# Side-chain swaps in a nanobody against a HicA toxin

The target is a HicA-family addiction module toxin from the Terrabacteria group.

Target sequence: MGDAGGFPSMKATKLRGILKKELGYKVVPKRGKGSHTVYESEEYGRLVWGFHNKRNLAPREVRNVLVRQVGLTIEQAKEVLNVD

Starting nanobody, numbered sequentially along the chain: EVQLVESGGGLVQPGGSLTLSCAASGFTVSPYIMAWYRQAPGKKRELVAGIFGNGSTNYMDSVKGRFTISRDNAKNSVYLQMNSLRAEDTAVYYCAAKKSPFRRAVDGYDYWGQGTLVTVSS

Backbone model:
Amino acid sequence: MGDAGGFPSMKATKLRGILKKELGYKVVPKRGKGSHTVYESEEYGRLVWGFHNKRNLAPREVRNVLVRQVGLTIEQAKEVLNVD
Amino acid sequence: EVQLVESGGGLVQPGGSLTLSCAASGFTVSPYIMAWYRQAPGKKRELVAGIFGNGSTNYMDSVKGRFTISRDNAKNSVYLQMNSLRAEDTAVYYCAAKKSPFRRAVDGYDYWGQGTLVTVSS
Repeated sequence: MGDAGGFPSMKATKLRGILKKELGYKVVPKRGKGSHTVYESEEYGRLVWGFHNKRNLAPREVRNVLVRQVGLTIEQAKEVLNVD
Repeated sequence: EVQLVESGGGLVQPGGSLTLSCAASGFTVSPYIMAWYRQAPGKKRELVAGIFGNGSTNYMDSVKGRFTISRDNAKNSVYLQMNSLRAEDTAVYYCAAKKSPFRRAVDGYDYWGQGTLVTVSS
């Protein structure tokens, strides 16, 4: 049985706020299609954001954004979330 | 004792290639954010390329398609392959490492090498 290794659930808007505040992501104007928005960080590159604002993200979804999309290790991702 | 030791710099003609190496000791590179920075005379140190814990990479716009960062965990080393070199790539190149993802500026890196000089001229 896998949990997300101690990752929390959270609202989509909260995770997006952490990406912006802690990792330097900013919206790239007019680059997304459909419901997707593109964010870019000077250090971490581009990220595609497709979650509706009212979503509560499961722990797996939170982990996927930080580890798979941003590129952090699990330990780094947990460190980022501990500063909420 | 932690060290990052860069090598592979030198004099090269425009259009040429170099491979920079960064050998780490005293820590394991794989969980770290590893980066190459460069500093030309009279300019601020700037991020050239980064490689992250899951192997993802990022590059400054002016080097995309010409430079490739890579990591060899078995050798505890990071590399920068530089192709199609231009005069404006002339700089001292620094290897840097940080564990904490929060620190987005130069002064947020935990370890720095001494640098290796790359000169691109005819």

The structures and binding effects described here, however plausible, were computed rather than measured.

## Trial 1

The swap Pro31→Asp changed a residue in the binder's CDR1 loop whose backbone hydrogen-bonded to target Gln76. Given this swap, the variant was expected to bind far better than the start, and it became the running best. Asp31 made the same backbone bond, so the contacts did not explain the gain.

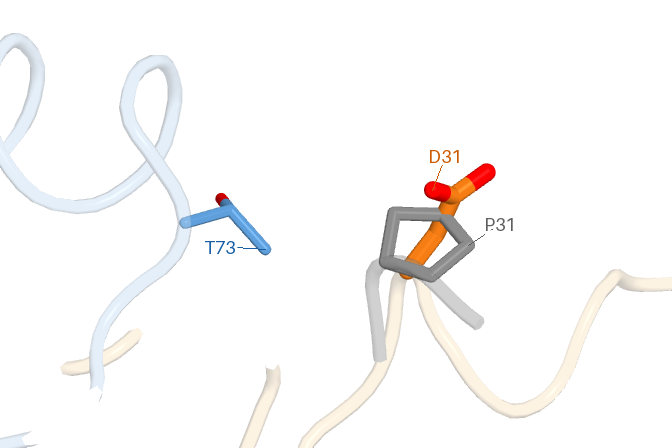
Pro31→Asp near target Thr73, with the old side chain gray, the new one orange and the target blue. Dashes in these pictures mark polar contacts in a single prediction; some don't hold up in repeat predictions, and the text doesn't count them.

## Trial 2

Lys98→Val, Pro101→Ser and Arg103→Ser came together in CDR3. Lys98 had formed a salt bridge with target Glu43, Pro101 had nestled against target Leu72, Gln76 and Val80, and Arg103 had lain on target Leu23 and Gly24. Applied to the running best, the swaps strongly disfavored predicted binding. No reliable complex could be modelled. Losing both charge pairing and packing was a plausible cause.

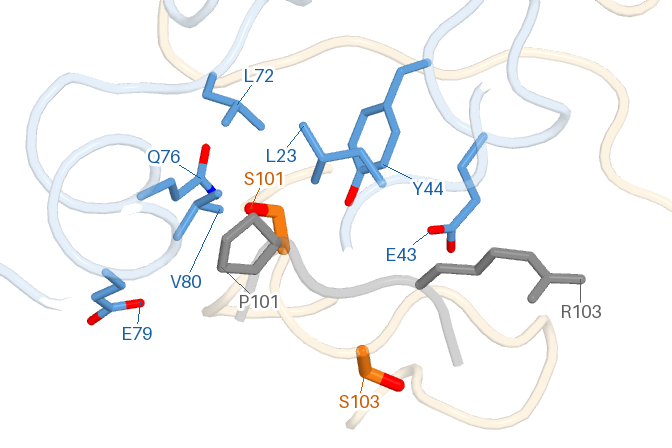
Pro101→Ser and Arg103→Ser near target Leu23, Tyr44, Leu72 and Val80.

## Trial 3

Pro101→His altered only the proline, which, besides packing, had hydrogen-bonded through its backbone to target Tyr44. With this swap, predicted binding dropped sharply. The binder again could not be placed with confidence, suggesting that this site needed proline's compact ring or its constrained backbone.

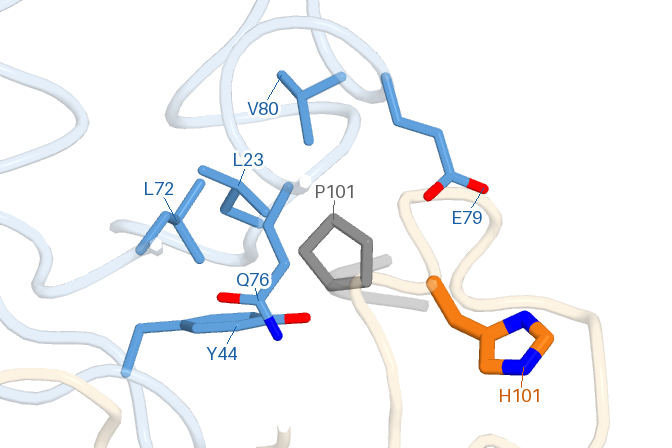
Pro101→His among target Tyr44, Leu72, Gln76 and Val80.

## Trial 4

Phe52→Val in CDR2 accompanied Phe102→Leu and Ala105→Gly in CDR3. Phe52 had rested on target Tyr44 and Gly71, and Phe102 on target Glu22, Glu79 and Val80, while Ala105 had no lasting contact. The variant was expected to surpass the running best, and all three swaps were carried forward.

Val52 retained Gly71, Leu102 kept its predecessor's partners, and the Gly105 backbone hydrogen-bonded to target Glu43. Binder Lys98 also gained a hydrogen bond to target Tyr44. Smaller side chains may have let the loops settle better, though no single swap could be credited.

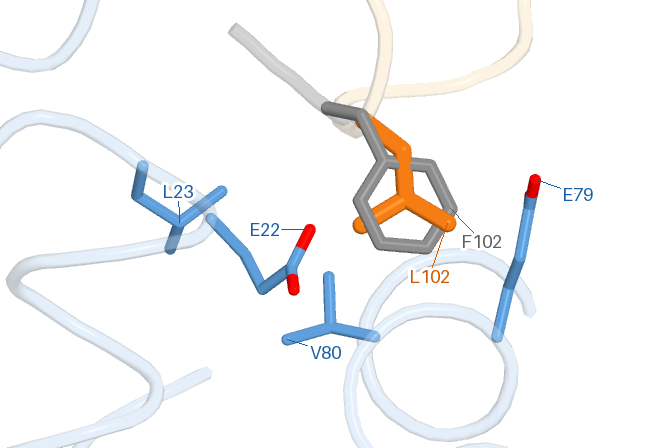
Phe102→Leu beside target Glu22, Glu79 and Val80.

## Trial 5

Pro101→Leu replaced the ring lying against target Leu72, Gln76 and Val80. In the prediction, it heavily disfavored binding. Leu101 reached target Leu23 but left Val80, and binder Asp31, Gly53 and Asn54 lost hydrogen bonds. As histidine had also fared poorly, the site probably valued proline's shape above added hydrophobic bulk.

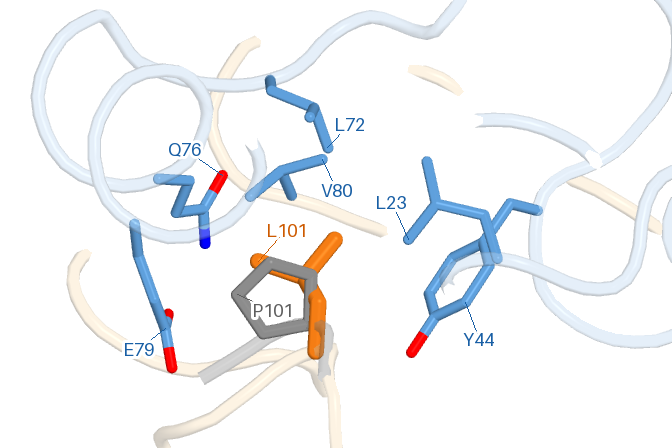
Pro101→Leu among target Leu23, Tyr44, Leu72 and Gln76.

## Trial 6

Leu102→Trp enlarged the CDR3 side chain touching target Glu22, Glu79 and Val80. Predicted binding went down. Trp102 traded Glu79 for target Val83, while binder Gly53, Asn54 and Asn58 lost hydrogen bonds. The large ring may have shifted the binder enough to loosen CDR2.

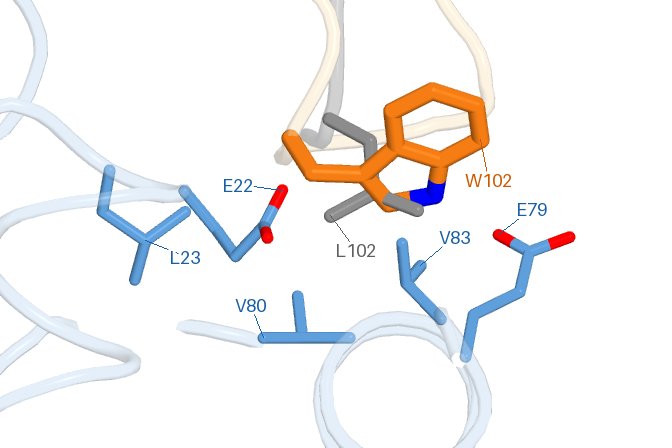
Leu102→Trp beside target Glu22, Val80 and Val83.

## Trial 7

Ser100→Arg, Arg104→Gly and Gly105→Tyr were combined in CDR3. Ser100 had hydrogen-bonded to target Glu79, and the Gly105 backbone to target Glu43. Arg104 had bonded to the target's Glu22 backbone while lying across Leu23, Gly24, Glu43 and Tyr44. The variant was expected to fall far short of the running best.

Arg100 formed a salt bridge with Glu79, but Gly104 only grazed Glu43 and Tyr105 found no stable partner. The new charge pair apparently could not offset those losses.

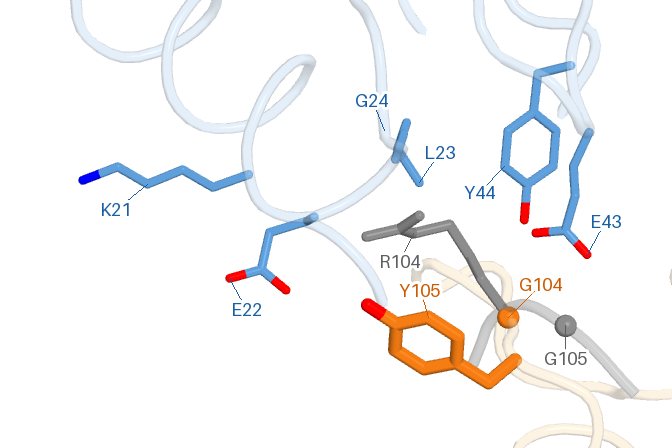
Arg104→Gly and Gly105→Tyr near target Glu22, Leu23, Glu43 and Tyr44.

## Trial 8

Leu102→Tyr put an aromatic ring where leucine had met target Glu22, Glu79 and Val80. Applied to the running best, it disfavored modelled binding. Tyr102 exchanged Val80 for target Val83, and binder Gly53, Asn54 and Lys99 lost hydrogen bonds. As with tryptophan, bulk here seemed to disturb contacts elsewhere.

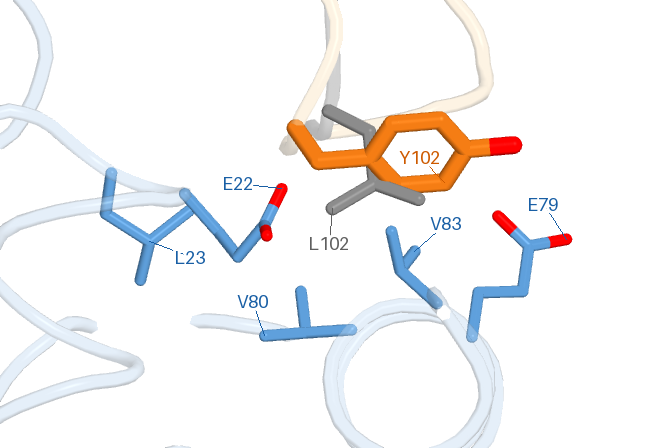
Leu102→Tyr beside target Glu22, Glu79 and Val83.

## Trial 9

Asn54→Leu and Asn58→Ile in CDR2 joined Tyr109→Glu in CDR3. Asn54 had hydrogen-bonded to the target backbone at Arg68 and Gly71, and Asn58 at Glu42 and Glu43. Tyr109 had merely brushed Glu43. With these swaps, predicted binding fell steeply, and no dependable bound arrangement emerged. Aliphatic side chains cannot replace an amide's hydrogen bonds, and Glu109 may have repelled target Glu43, but these effects were not separated.

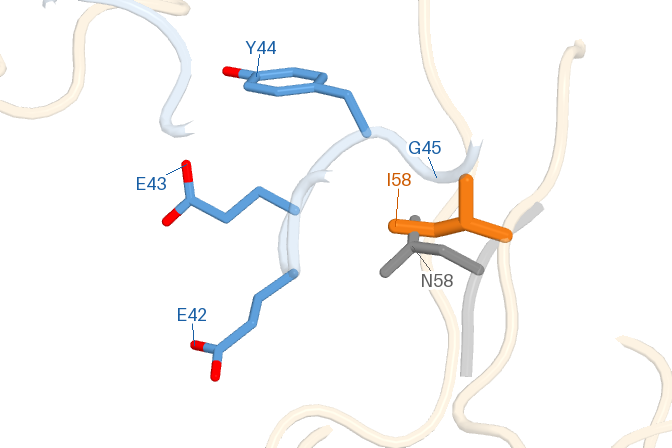
Asn58→Ile near target Glu42, Glu43 and Tyr44.

## Trial 10

This trial combined Val52→Ile, Asn58→Tyr and Lys98→Ala. Val52 had touched target Gly71, Asn58 had held the target backbone at Glu42 and Glu43, and Lys98 had engaged target Glu43 and Tyr44. The variant was expected to trail the running best by a wide margin.

Ile52 added contact with Tyr44 and Tyr58 leaned on target Glu42 and Gly45, while Ala98 had no steady partner. Extra packing was probably a poor substitute for the lost polar bonds.

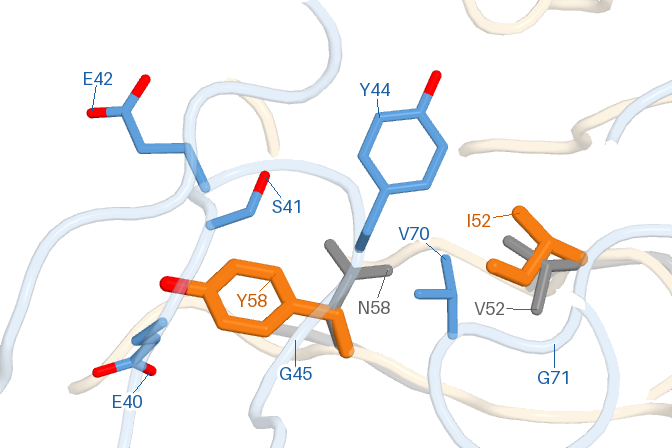
Asn58→Tyr and Val52→Ile near target Glu42, Tyr44, Gly45 and Gly71.

## Trial 11

Tyr32→Arg changed a CDR1 residue that only skimmed target Gln76. The swap was computed to disfavor binding. Arg32 remained just as peripheral, but binder Asp31 lost its bond to Gln76 and binder Arg104 lost contacts with target Glu22 and Glu43, so the cost was probably indirect.

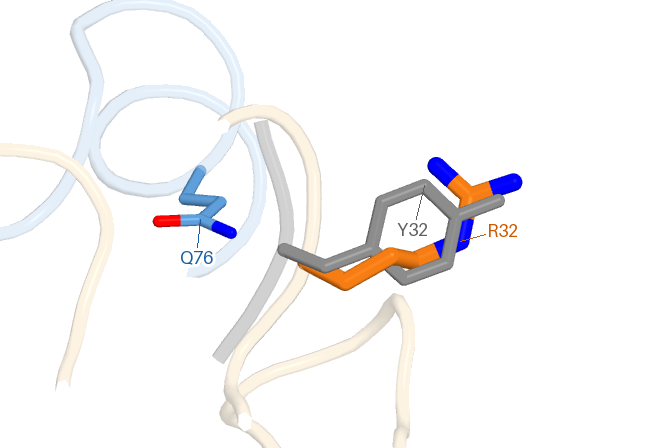
Tyr32→Arg near target Gln76.

## Trial 12

Gly53→Pro replaced a CDR2 glycine that shared a backbone hydrogen bond with target Gly71. Predicted binding went up, and the variant became the running best. Pro53, which has no backbone NH, gave up that bond and rested against target Thr73. The new packing, perhaps with a stiffer loop, seemed to outweigh the loss.

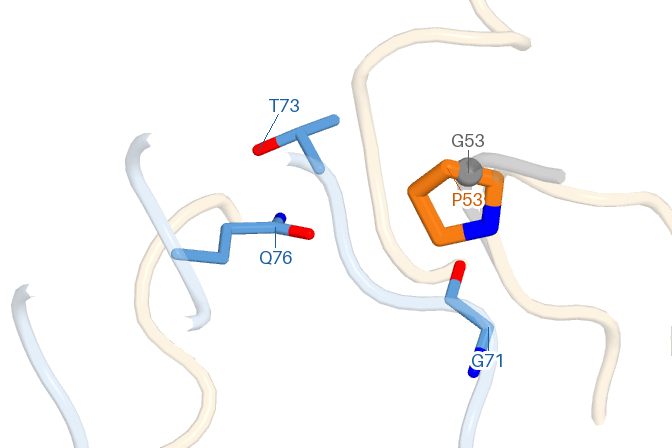
Gly53→Pro beside target Gly71 and Thr73.

## Trial 13

Leu102→Asp placed a carboxylate where leucine had contacted target Glu22, Glu79 and Val80. The variant was expected to roughly equal the running best, and leucine stayed. Asp102 lost the packing and sat near both glutamates, where like charges should repel. The contacts did not explain this tolerance, though size may have mattered more here than charge.

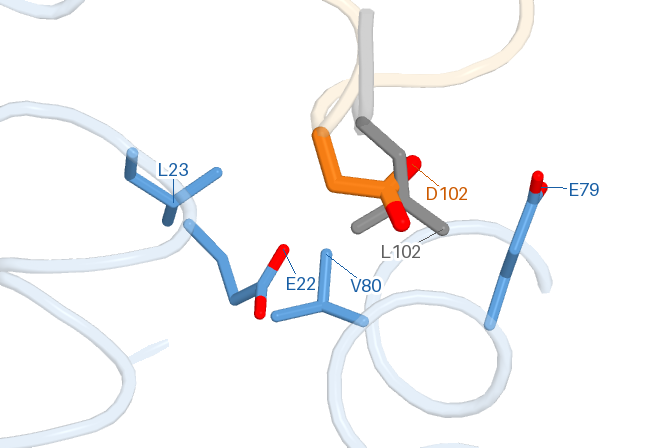
Leu102→Asp beside target Glu22 and Glu79.

## Trial 14

Asn58→Lys came with Lys99→Leu and Ser100→Gln. Asn58 had bonded to the target's Glu42 and Glu43 backbone, the Lys99 backbone to target Gln76, and Ser100 to target Glu79. Together, the swaps disfavored predicted binding.

Lys58 paired with target Glu40 and bonded to the target's Ser41 backbone, but binder Lys64 lost its own Glu40 salt bridge. Leu99 kept the backbone bond, while Gln100 scarcely reached Glu79. The binder may simply have exchanged salt bridges while losing its hold on Glu79.

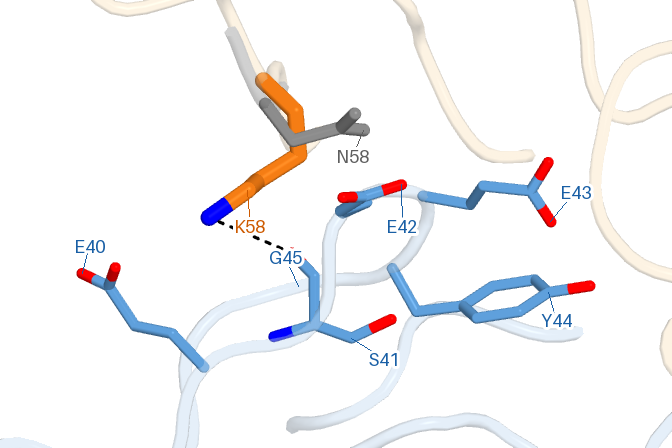
Asn58→Lys near target Glu40, Ser41 and Tyr44.

## Trial 15

Ile33→Pro changed the CDR1 residue packed against target Tyr44. With this swap, modelled binding declined. Pro33 made only glancing contact, and binder Lys98 and Lys99 lost hydrogen bonds to target Tyr44 and Gln76, respectively. Isoleucine probably supported the wider arrangement around that tyrosine.

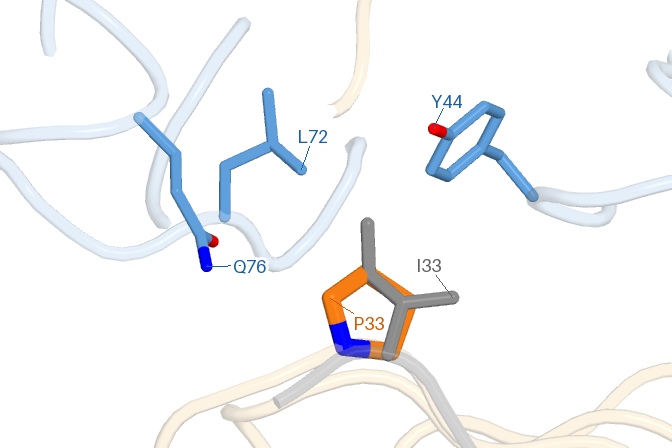
Ile33→Pro near target Tyr44, Leu72 and Gln76.

## Trial 16

Pro53→Gln replaced the ring resting on target Thr73. The variant was expected to bind far more weakly than the running best. Gln53 still touched Thr73 and regained the backbone bond to target Gly71, although binder Asp31 lost its bond to target Gln76. This suggested that proline's value lay in loop shape as well as contact.

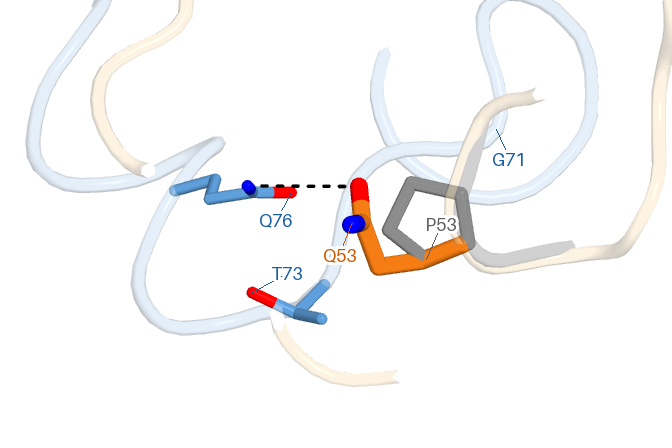
Pro53→Gln beside target Gly71, Thr73 and Gln76.

## Trial 17

Asp31→Pro and Pro53→Gly restored starting residues, alongside Val106→Ala in CDR3. The Asp31 backbone had bonded to target Gln76, Pro53 had touched target Thr73, and Val106 had no regular partner. Applied to the running best, the set disfavored predicted binding.

Pro31 kept its bond, Gly53 traded Thr73 for a backbone bond to target Gly71, and Ala106 stayed unengaged. Undoing earlier gains was the likely cause, though Val106→Ala could have contributed.

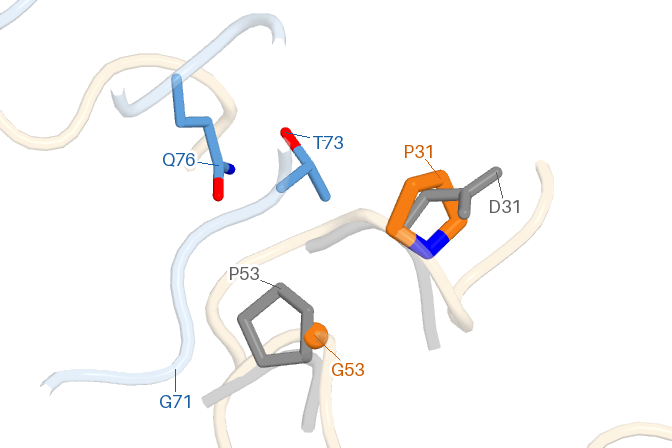
Pro53→Gly and Asp31→Pro near target Gly71, Thr73 and Gln76.

## Trial 18

Val52→Ile, Pro53→Ala and Gly105→Pro changed residues that had contacted target Gly71, Thr73 and Glu43, respectively. Predicted binding went down sharply. Ile52 again reached target Tyr44, but Ala53 made only faint contacts, Pro105 lost the Glu43 bond, and binder Asp31 and Asn54 lost hydrogen bonds. Removing one proline and adding another may have reshaped both loops.

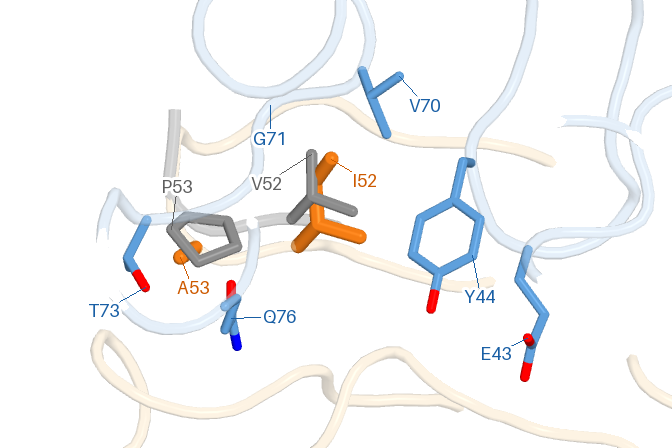
Val52→Ile and Pro53→Ala near target Tyr44, Gly71 and Thr73.

## Trial 19

Pro53→Ile and Thr57→Ala in CDR2 accompanied Lys98→Arg. Pro53 had met target Thr73, Thr57 had grazed target Gly45, and Lys98 had bonded to target Glu43 and Tyr44. The variant was expected to fall well short of the running best.

Arg98 preserved lysine's bonds, Ile53 lay against target Thr73 and Gln76, and Ala57 had no steady contact. Binder Asp31 and Asn54 lost hydrogen bonds. Losing proline's constraint was a plausible cause, but it was not isolated here.

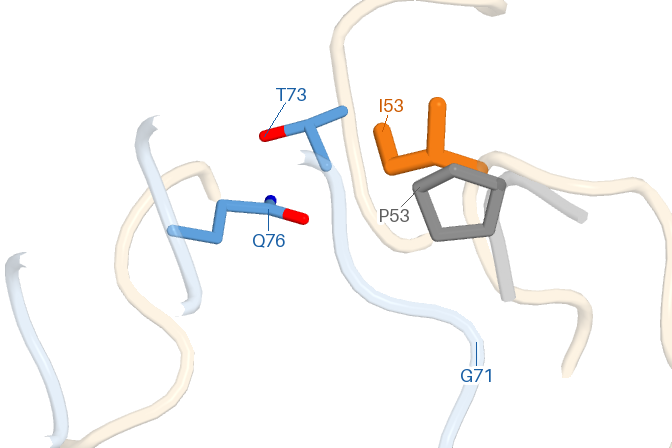
Pro53→Ile beside target Thr73 and Gln76.

## The best design and what the target wants

The overall best came from trial 12 and carried Pro31→Asp, Phe52→Val, Gly53→Pro, Phe102→Leu and Ala105→Gly. It was predicted to bind far better than the start, with a confidently modelled interface.

Final sequence: EVQLVESGGGLVQPGGSLTLSCAASGFTVSDYIMAWYRQAPGKKRELVAGIVPNGSTNYMDSVKGRFTISRDNAKNSVYLQMNSLRAEDTAVYYCAAKKSPLRRGVDGYDYWGQGTLVTVSS

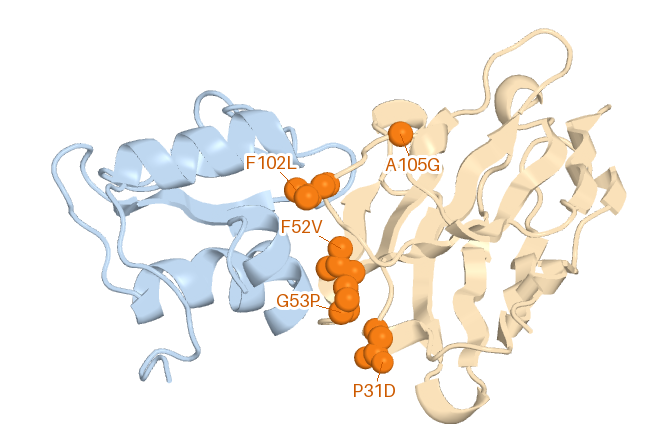
The final complex, with the target pale blue, the binder pale orange and side chains that differ from the start as orange spheres.

In CDR3, the predictions favored compact Pro101 against target Tyr44, Leu72, Gln76 and Val80. Around it, the best design had positive Lys98 pairing with target Glu43, small polar Ser100 bonding to target Glu79, long Arg104 reaching along target Lys21 to Gly24, and Gly105 offering its backbone to Glu43. Support for these four came only from combined swaps. Binder position 102 accepted leucine or aspartate.

In the other loops, the predictions favored Asp31, hydrophobic Ile33 on target Tyr44, and rigid Pro53 on target Thr73. Combined swaps also pointed to a modest Val52 beside target Gly71, and to amides at binder positions 54 and 58 for bonding to the target backbone.

The predictions disfavored replacing Pro53 or Pro101, putting tryptophan or tyrosine at 102, arginine at 32 or proline at 33, and trading polar anchors for packing. A new local contact often came with losses in another loop, so each swap was best judged across the whole interface.